Nanobody design against a DUF1987 domain-containing protein

A methionine lies exposed on one helix of the target, a DUF1987 domain-containing protein from Betaproteobacteria, offering a greasy patch among charged neighbours. The binder is a 125-residue nanobody. All structures and binding effects described here are computed, and none has been measured.

Target sequence, possibly one domain of the full protein: MNELNIIATNSTPMIRTDSTSGTLQLAGDSYPEHAFEFFAPLMAWVKQHLAQGDAPLRLELALLYLNTSSVRILMDILDQAEEAFQAGRDVSLTWRYDSDNERVAELAEEFREDCTFPFTIEACETR

Starting nanobody: QVQLQESGGGLVQAGGSLRLSCAASGRISRIKTIGWFRQAPGKEREFVAAIDFRGNSTKYVDSVKGRFTISRDNSKNTVYLEMNSLKPEDTAVYYCGAKVLSHDDPDDEDNYFYWGQGTQVTVSS

Modelled complex:
């Protein structure tokens, strides 16, 4: 399984994967000009990880701003995660946000509303 | 997944009325807003009206205020657009769309994730 290690830019998130532990990390802002092309490797990783084996899926998010096209990608990933969870896969998500930025928590709560797997929204102090 | 199906379009004389329906199925709990948009030949798709599911608040484009009413049935599966005092300028394909986030502006079509196939409304003079 090819792992991802994509460095964040001002407009695109950091992406790291580990298929052994089932960990997928996303952090930063996301407003790529061509979201499908940018996220294509991540979409492929998620699809392959969920199609093979029994390893869990652990989503670790520290996303800040998401443009609409990035929201579409995240919703698709969460739909796949929910389907896998309903089929018995071990799925969990932790969304960490800066306690000074409650808008991120509100965004994360809207995504949580459609998920039944464990979905934790956690405030963090940056200092 | 959310599926949207429009109905109620047709041919009507100016001054007449039509009622469009947008029936939602699938994961309907995901829907935060239903909006109606329309596209006339050779023009860009434009916002018409939206209804927010949390408070039933509504928004209309200025050109339809007082003539169009958006509403939602008690089952919360169907949204209606009642169109009165129709004008030839209202001729278009009407699309319903669904937003899944509450924070985004309801009059921006880029904020809508799910779309129906559209229904034709033709207003003859």
């Amino acid at each position: 399984m090819n792992e991802l290690n994509i460095i964040a830019t001002n407009s695109t998130p950091m992406i790291r994967t580990d298929s052994t532990s089932g960990t997928l990390q996303l952090a930063g802002d996301s407003y790529p000009e061509h979201a499908f092309e940018f996220f294509a490797p991540l979409m492929a990783w998620v699809k392959q990880h969920l199609a093979q084996g029994d390893a869990p899926l652990r989503l670790e998010l520290a996303l800040l701003y998401l443009n609409t096209s990035s929201v579409r990608i995240l919703m698709d990933i969460l739909d796949q995660a929910e389907e896998a969870f309903q089929a018995g896969r071990d799925v969990s998500l932790t969304w960490r946000y800066d306690s000074d930025n409650e808008r991120v928590a509100e965004l994360a709560e809207e995504f949580r509303e459609d998920c039944t797997f464990p979905f934790t929204i956690e405030a963090c102090e940056t200092r | 997944q959310v599926q949207l199906q429009e109905s109620g379009g047709g041919l009507v004389q100016a001054g007449g009325s039509l009622r469009l329906s947008c029936a939602a199925s699938g994961r309907i709990s995901r829907i935060k807003t239903i909006g109606w948009f329309r596209q006339a030949p050779g023009k860009e798709r434009e916002f018409v009206a939206a209804i927010d599911f949390r408070g039933n608040s509504t928004k209309y484009v200025d050109s339809v205020k007082g003539r169009f009413t958006i509403s939602r049935d008690n089952s919360k599966n169907t949204v209606y657009l009642e169109m009165n005092s129709l004008k030839p300028e209202d001729t278009a394909v009407y699309y319903c769309g669904a937003k899944v986030l509450s924070h985004d502006d309801p009059d921006d079509e880029d904020n809508y994730f799910y779309w129906g196939q559209g229904t034709q409304v033709t207003v003859s003079s």

Numbering runs sequentially along each chain, without an antibody scheme. The methionine is target M75, with T68, V71, R72, D76 and D79 on the same helix. A second helical stretch presents the acidic E106, E110, E113 and D114. At the start, the binder's CDR1 reaches the acids through R27, R30 and K32. In CDR3, V100, L101 and F113 cover the hydrophobic patch, while S102 and H103 hydrogen-bond to target E110. Each round modifies the baseline, meaning the best design so far.

Round 1 is S29R+N111D+Y112W+F113Y, and the predicted direction for binding is downward. In the baseline, binder S29 grazes target D114, N111 hydrogen-bonds to T68, and Y112 and F113 both engage R72. The variant cannot be placed reliably on the target, and the loss cannot be assigned to any one change.

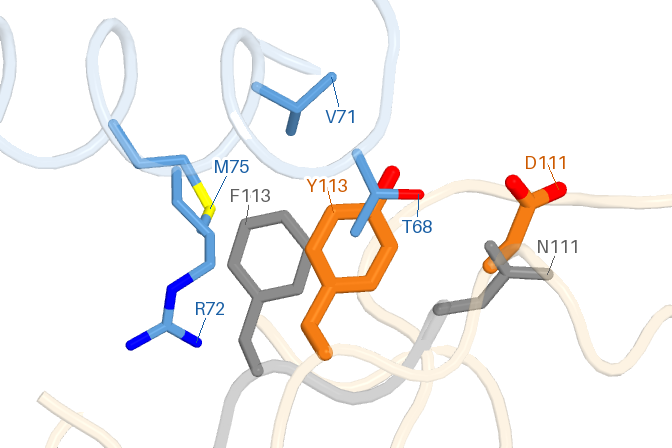
Binder changes F113Y and N111D beside target T68, V71, R72 and M75, with old side chains gray, new ones orange and target residues blue. The close-ups each come from a single predicted structure, whose polar contacts are dashed; the text follows the consensus of the predictions, so the two can differ.

Round 2 is Y112T, after which the binder is expected to lose affinity. Binder Y112 hydrogen-bonds to target R72 through its backbone, which threonine could also do, yet no dependable pose emerges. The ring may help shape CDR3, though the contacts do not show this.

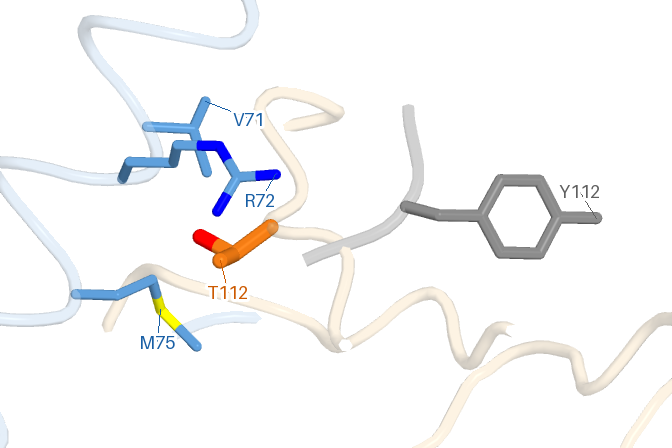
Y112T laid onto the earlier design's pose, near target V71, R72 and M75.

Round 3 is L101Y, which looks like a wash in the prediction. Tyrosine keeps the leucine's packing on target V71 and L107 but gives up E110. Binder H103 loses its hydrogen bond to E110, while K32 comes to rest against that glutamate. The spot seems to accept a larger hydrophobic side chain without rewarding it. The baseline keeps leucine.

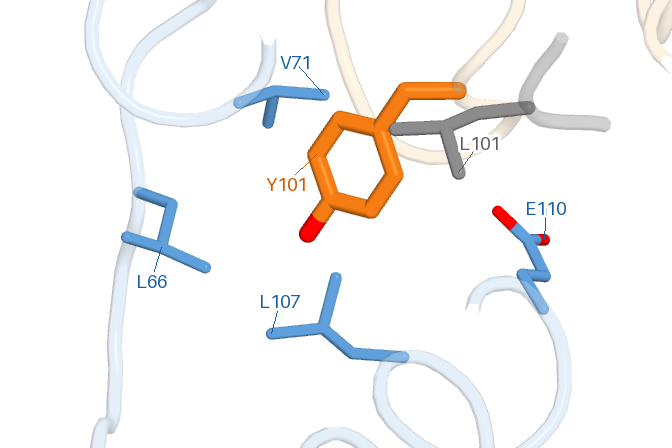
L101Y among target L66, V71, L107 and E110.

Round 4 is F113Y alone, and in terms of predicted binding it is a step backward. The binder's phenylalanine lies against target V71, R72 and M75, and with tyrosine the complex becomes uncertain. The only addition is a hydroxyl, so this position may have no room for extra length or a buried polar group.

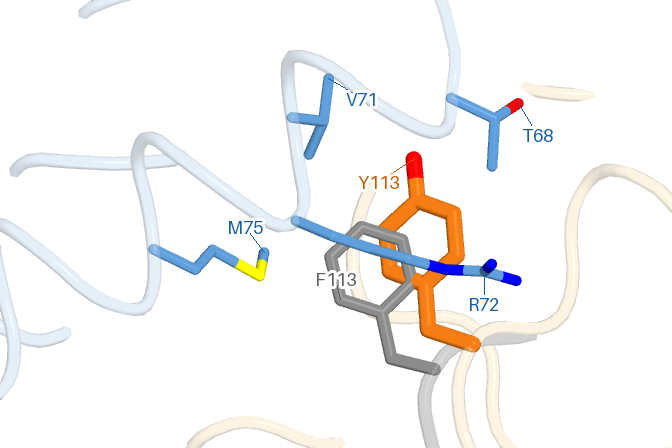
F113Y against target T68, V71, R72 and M75.

Round 5 is R30I, and for this variant the computed affinity falls. Binder R30 lays its aliphatic stem on target M75 and forms salt bridges with D79 and D114. Isoleucine is hydrophobic but short and uncharged, so it cannot pair with the acids, which plausibly explains why no convincing pose is found.

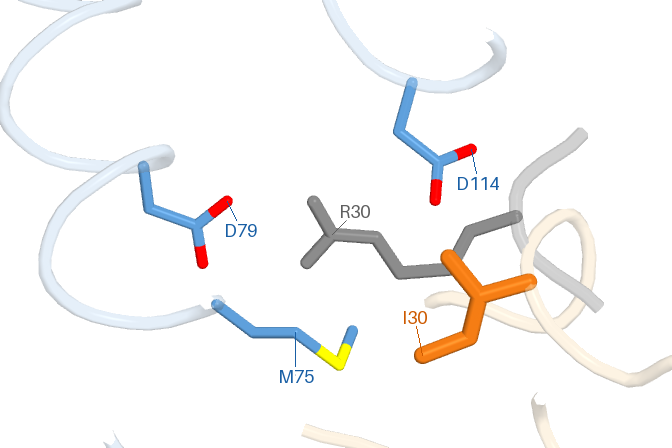
R30I near target M75, D79 and D114.

Round 6 is D104E, and with it the binder appears to match the baseline in modelled affinity. Binder D104 has no stable contact, and the longer glutamate only brushes target L66 and T68. The same charge with slightly more reach seems to offer little, and the change is not kept.

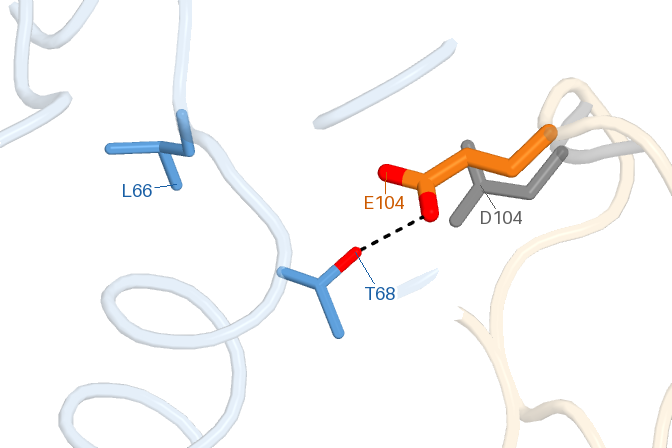
D104E near target L66 and T68.

Round 7 is D110A, and predicted binding moves down. Binder D110 merely skims target T68, yet the alanine variant has no well-defined placement. So light a contact does not explain the loss, although aspartates often brace loops from within.

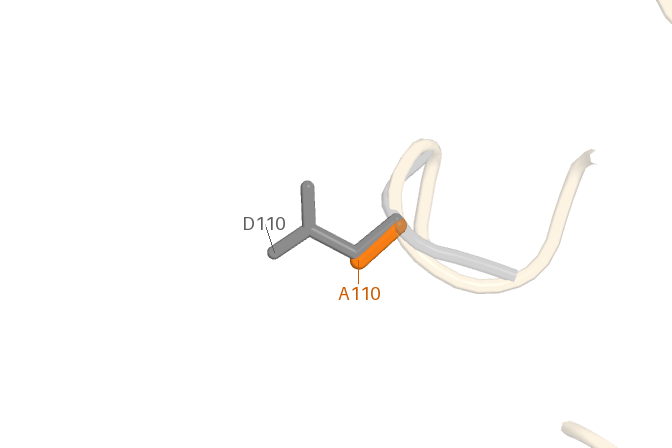
D110A laid onto the earlier design's pose, with no target residue close enough to draw.

Round 8 is F113V, after which the binder is predicted to gain affinity. Valine gives up the ring's packing on target V71 and M75 and the backbone hydrogen bond to R72, and sits against T68 and R72. Elsewhere, binder Q1 hydrogen-bonds to D76, R27 packs against D79 and Y114 settles on R72. A smaller side chain may let the surrounding surface seat more closely. F113V enters the baseline.

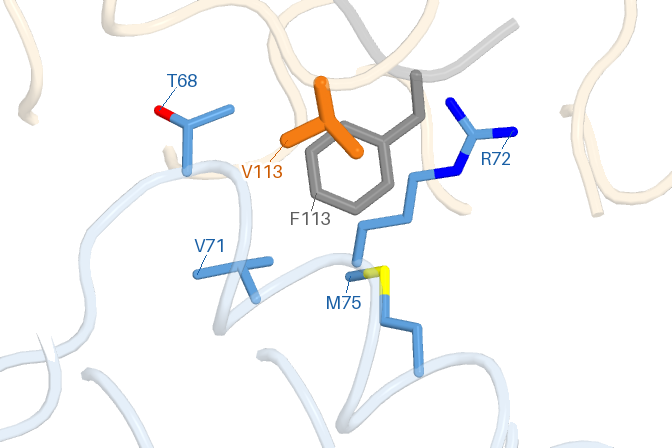
F113V beside target T68, V71, R72 and M75.

Round 9 is V113A, which looks like an improvement in the model. Alanine sheds the valine's packing but restores the backbone hydrogen bond to target R72, and binder H103 now packs against E110. Together with the tyrosine and valine results, this suggests that close approach of the main chain matters more here than side-chain surface. The baseline now carries A113.

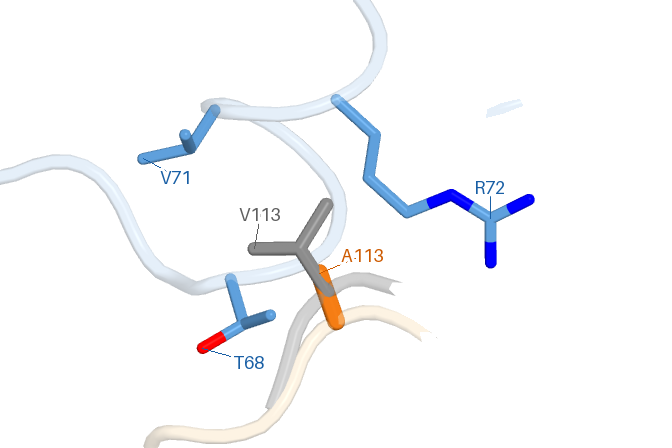
V113A beside target T68, V71 and R72.

Round 10 is R30K+L101I+S102W+H103P, and in predicted binding it is a long step back. The changes disturb binder R30's salt bridges, L101's hydrophobic packing and the hydrogen bonds from S102 and H103 to target E110, and no credible complex results. Proline cannot donate a backbone hydrogen bond, which makes it a suspect, but nothing isolates its effect.

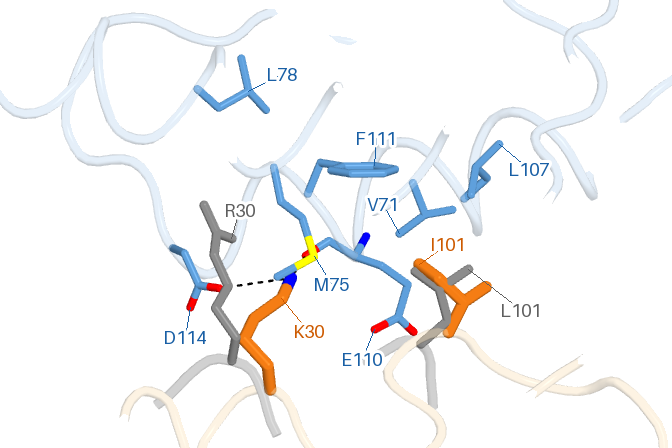
R30K and L101I near target V71, M75, L107, E110 and D114.

Round 11 is S102R+H103I+D104F+D107F, and the computed affinity rises sharply. Binder positions 102 and 103 trade away their side-chain hydrogen bonds to target E110 but keep the backbone ones. R102 forms a salt bridge with target E113, which binder K32 and R54 release. I103 lies against E106 and E110, and F104 reaches V71 where the aspartate had no steady partner. F107 stays off the target, while R30 gains a hydrogen bond to the backbone of M75. Added hydrophobic cover and less negative charge near an acidic surface could both help, but the credit belongs to the set, and all four changes join the baseline.

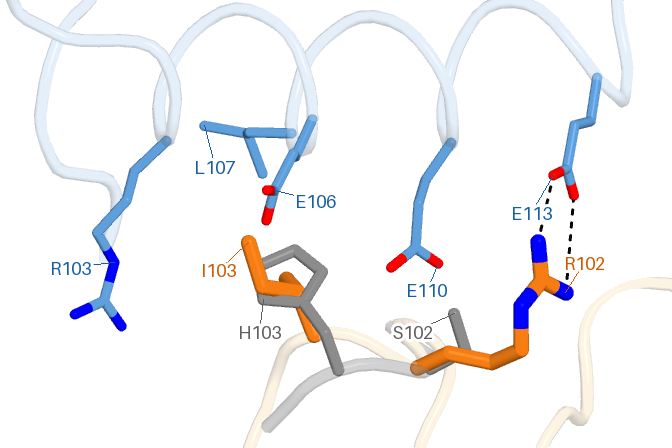
H103I and S102R facing target R103, E106, L107, E110 and E113.

Round 12 is Y114L, and with it the binder is predicted to fall far short of the baseline. Tyrosine and leucine both pack on target R72, so the contacts alone do not account for the drop. An aromatic face can interact with arginine's flat, charged end in a way leucine cannot, which is one possible reason.

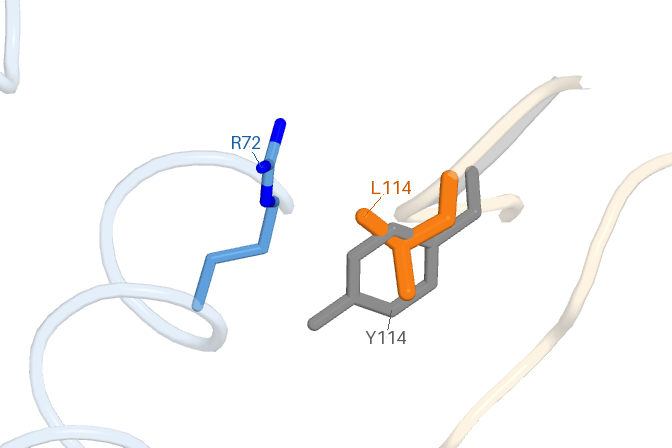
Y114L against target R72.

Round 13 is F104W, and the predicted direction is steeply downward. Tryptophan keeps the contact with target V71 and adds T68, but binder R30 loses its hydrogen bond to the M75 backbone. The bigger ring may nudge the whole binder out of position.

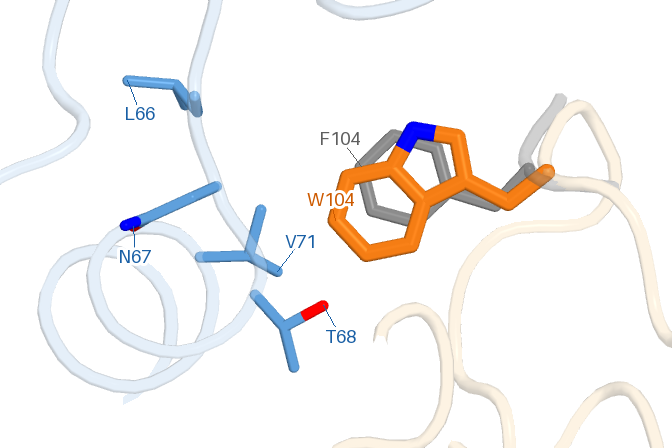
F104W near target L66, N67, T68 and V71.

Round 14 is L101D+R102N+I103K+D110W, after which a large loss in affinity is expected. Charges replace binder L101 and I103, which pack on target V71, E106 and E110. The salt bridge from R102 to E113 is removed, and a bulky ring replaces D110, whose backbone now bonds to T68. The variant finds no trustworthy pose, and any of these changes could be responsible.

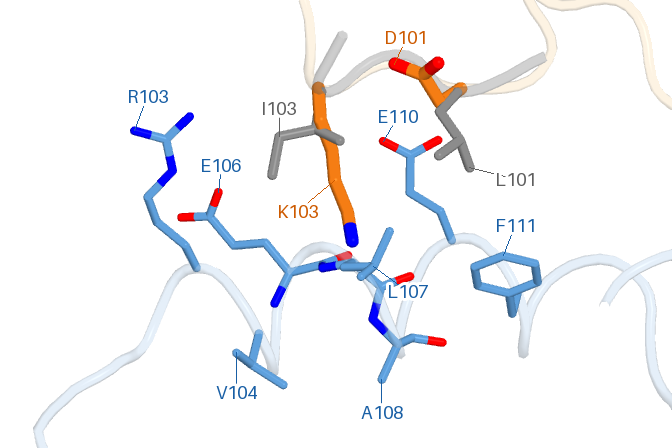
I103K and L101D laid onto the earlier design's pose, near target E106, L107, E110 and F111.

Round 15 is R30L, which looks like a major setback in the prediction. Leucine still packs on target M75, but the salt bridge to D79 and the hydrogen bond to the M75 backbone are gone. As with isoleucine, hydrophobic character seems a poor substitute for arginine's charged tip.

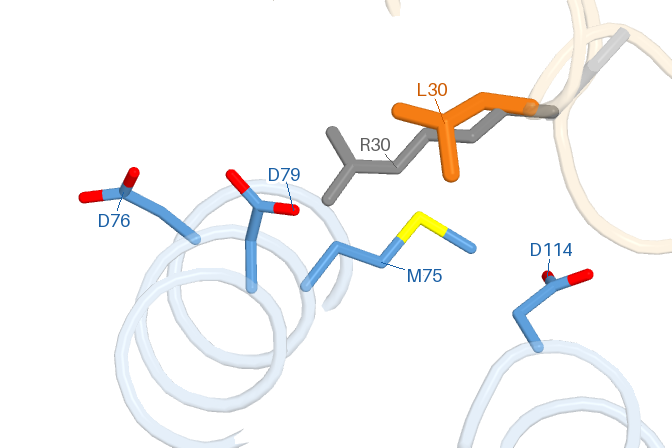
R30L near target M75, D76, D79 and D114.

Round 16 is A113Q, and in terms of modelled binding it is far behind the baseline. Glutamine hydrogen-bonds to target T68, packs on T68, V71 and R72, and keeps the backbone bond to R72. Binder I103 gains L107, and the backbone bond to T68 passes from D110 to Y112. However, F104 leaves V71 and R30 loses its bond to the M75 backbone. Bulk at this position again seems to displace useful contacts elsewhere.

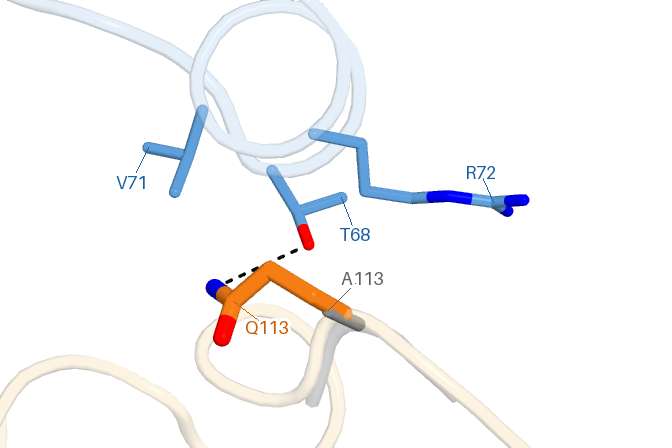
A113Q beside target T68, V71 and R72.

The best design overall is the baseline from round 11, carrying S102R+H103I+D104F+D107F+F113A relative to the start. It is predicted to bind far better than the starting nanobody, with moderate confidence in the modelled interface.

Final sequence: QVQLQESGGGLVQAGGSLRLSCAASGRISRIKTIGWFRQAPGKEREFVAAIDFRGNSTKYVDSVKGRFTISRDNSKNTVYLEMNSLKPEDTAVYYCGAKVLRIFDPFDEDNYAYWGQGTQVTVSS

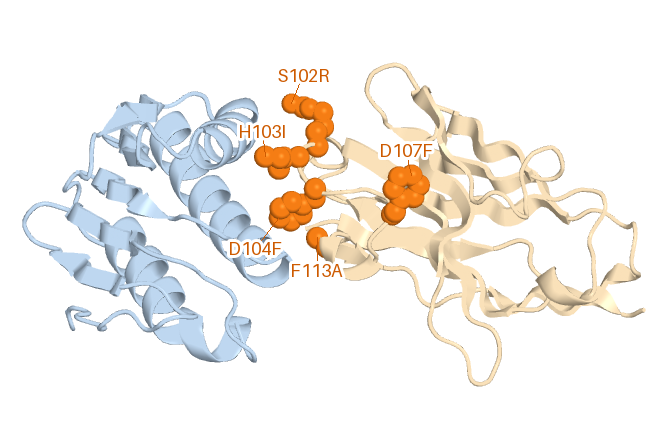
The final complex, with the target pale blue, the binder pale orange and side chains that differ from the start shown as orange spheres.

The predictions favor hydrophobic cover over target V71 and M75, with positive charge at the acidic edges. Binder V100, L101 and F104 supply the cover, and tyrosine is tolerated at 101. Arginine is preferred at binder 30, where it spans target M75 and D79, with R27 also pairing with D79. Along the other helix, the favored set has R102 reaching target E113, I103 lying on E106 and E110, and both backbones bonding to E110. Around target R72, the models prefer a very small residue at binder 113 and tyrosine at 114.

The predictions argue against aliphatic replacements for binder R30, large side chains at 113, tryptophan at 104 and leucine at 114. They also favor leaving binder D110 and Y112 in place, although neither side chain has an obvious role against the target. Extra local contacts are best avoided when they cost the binder its hold elsewhere on these helices.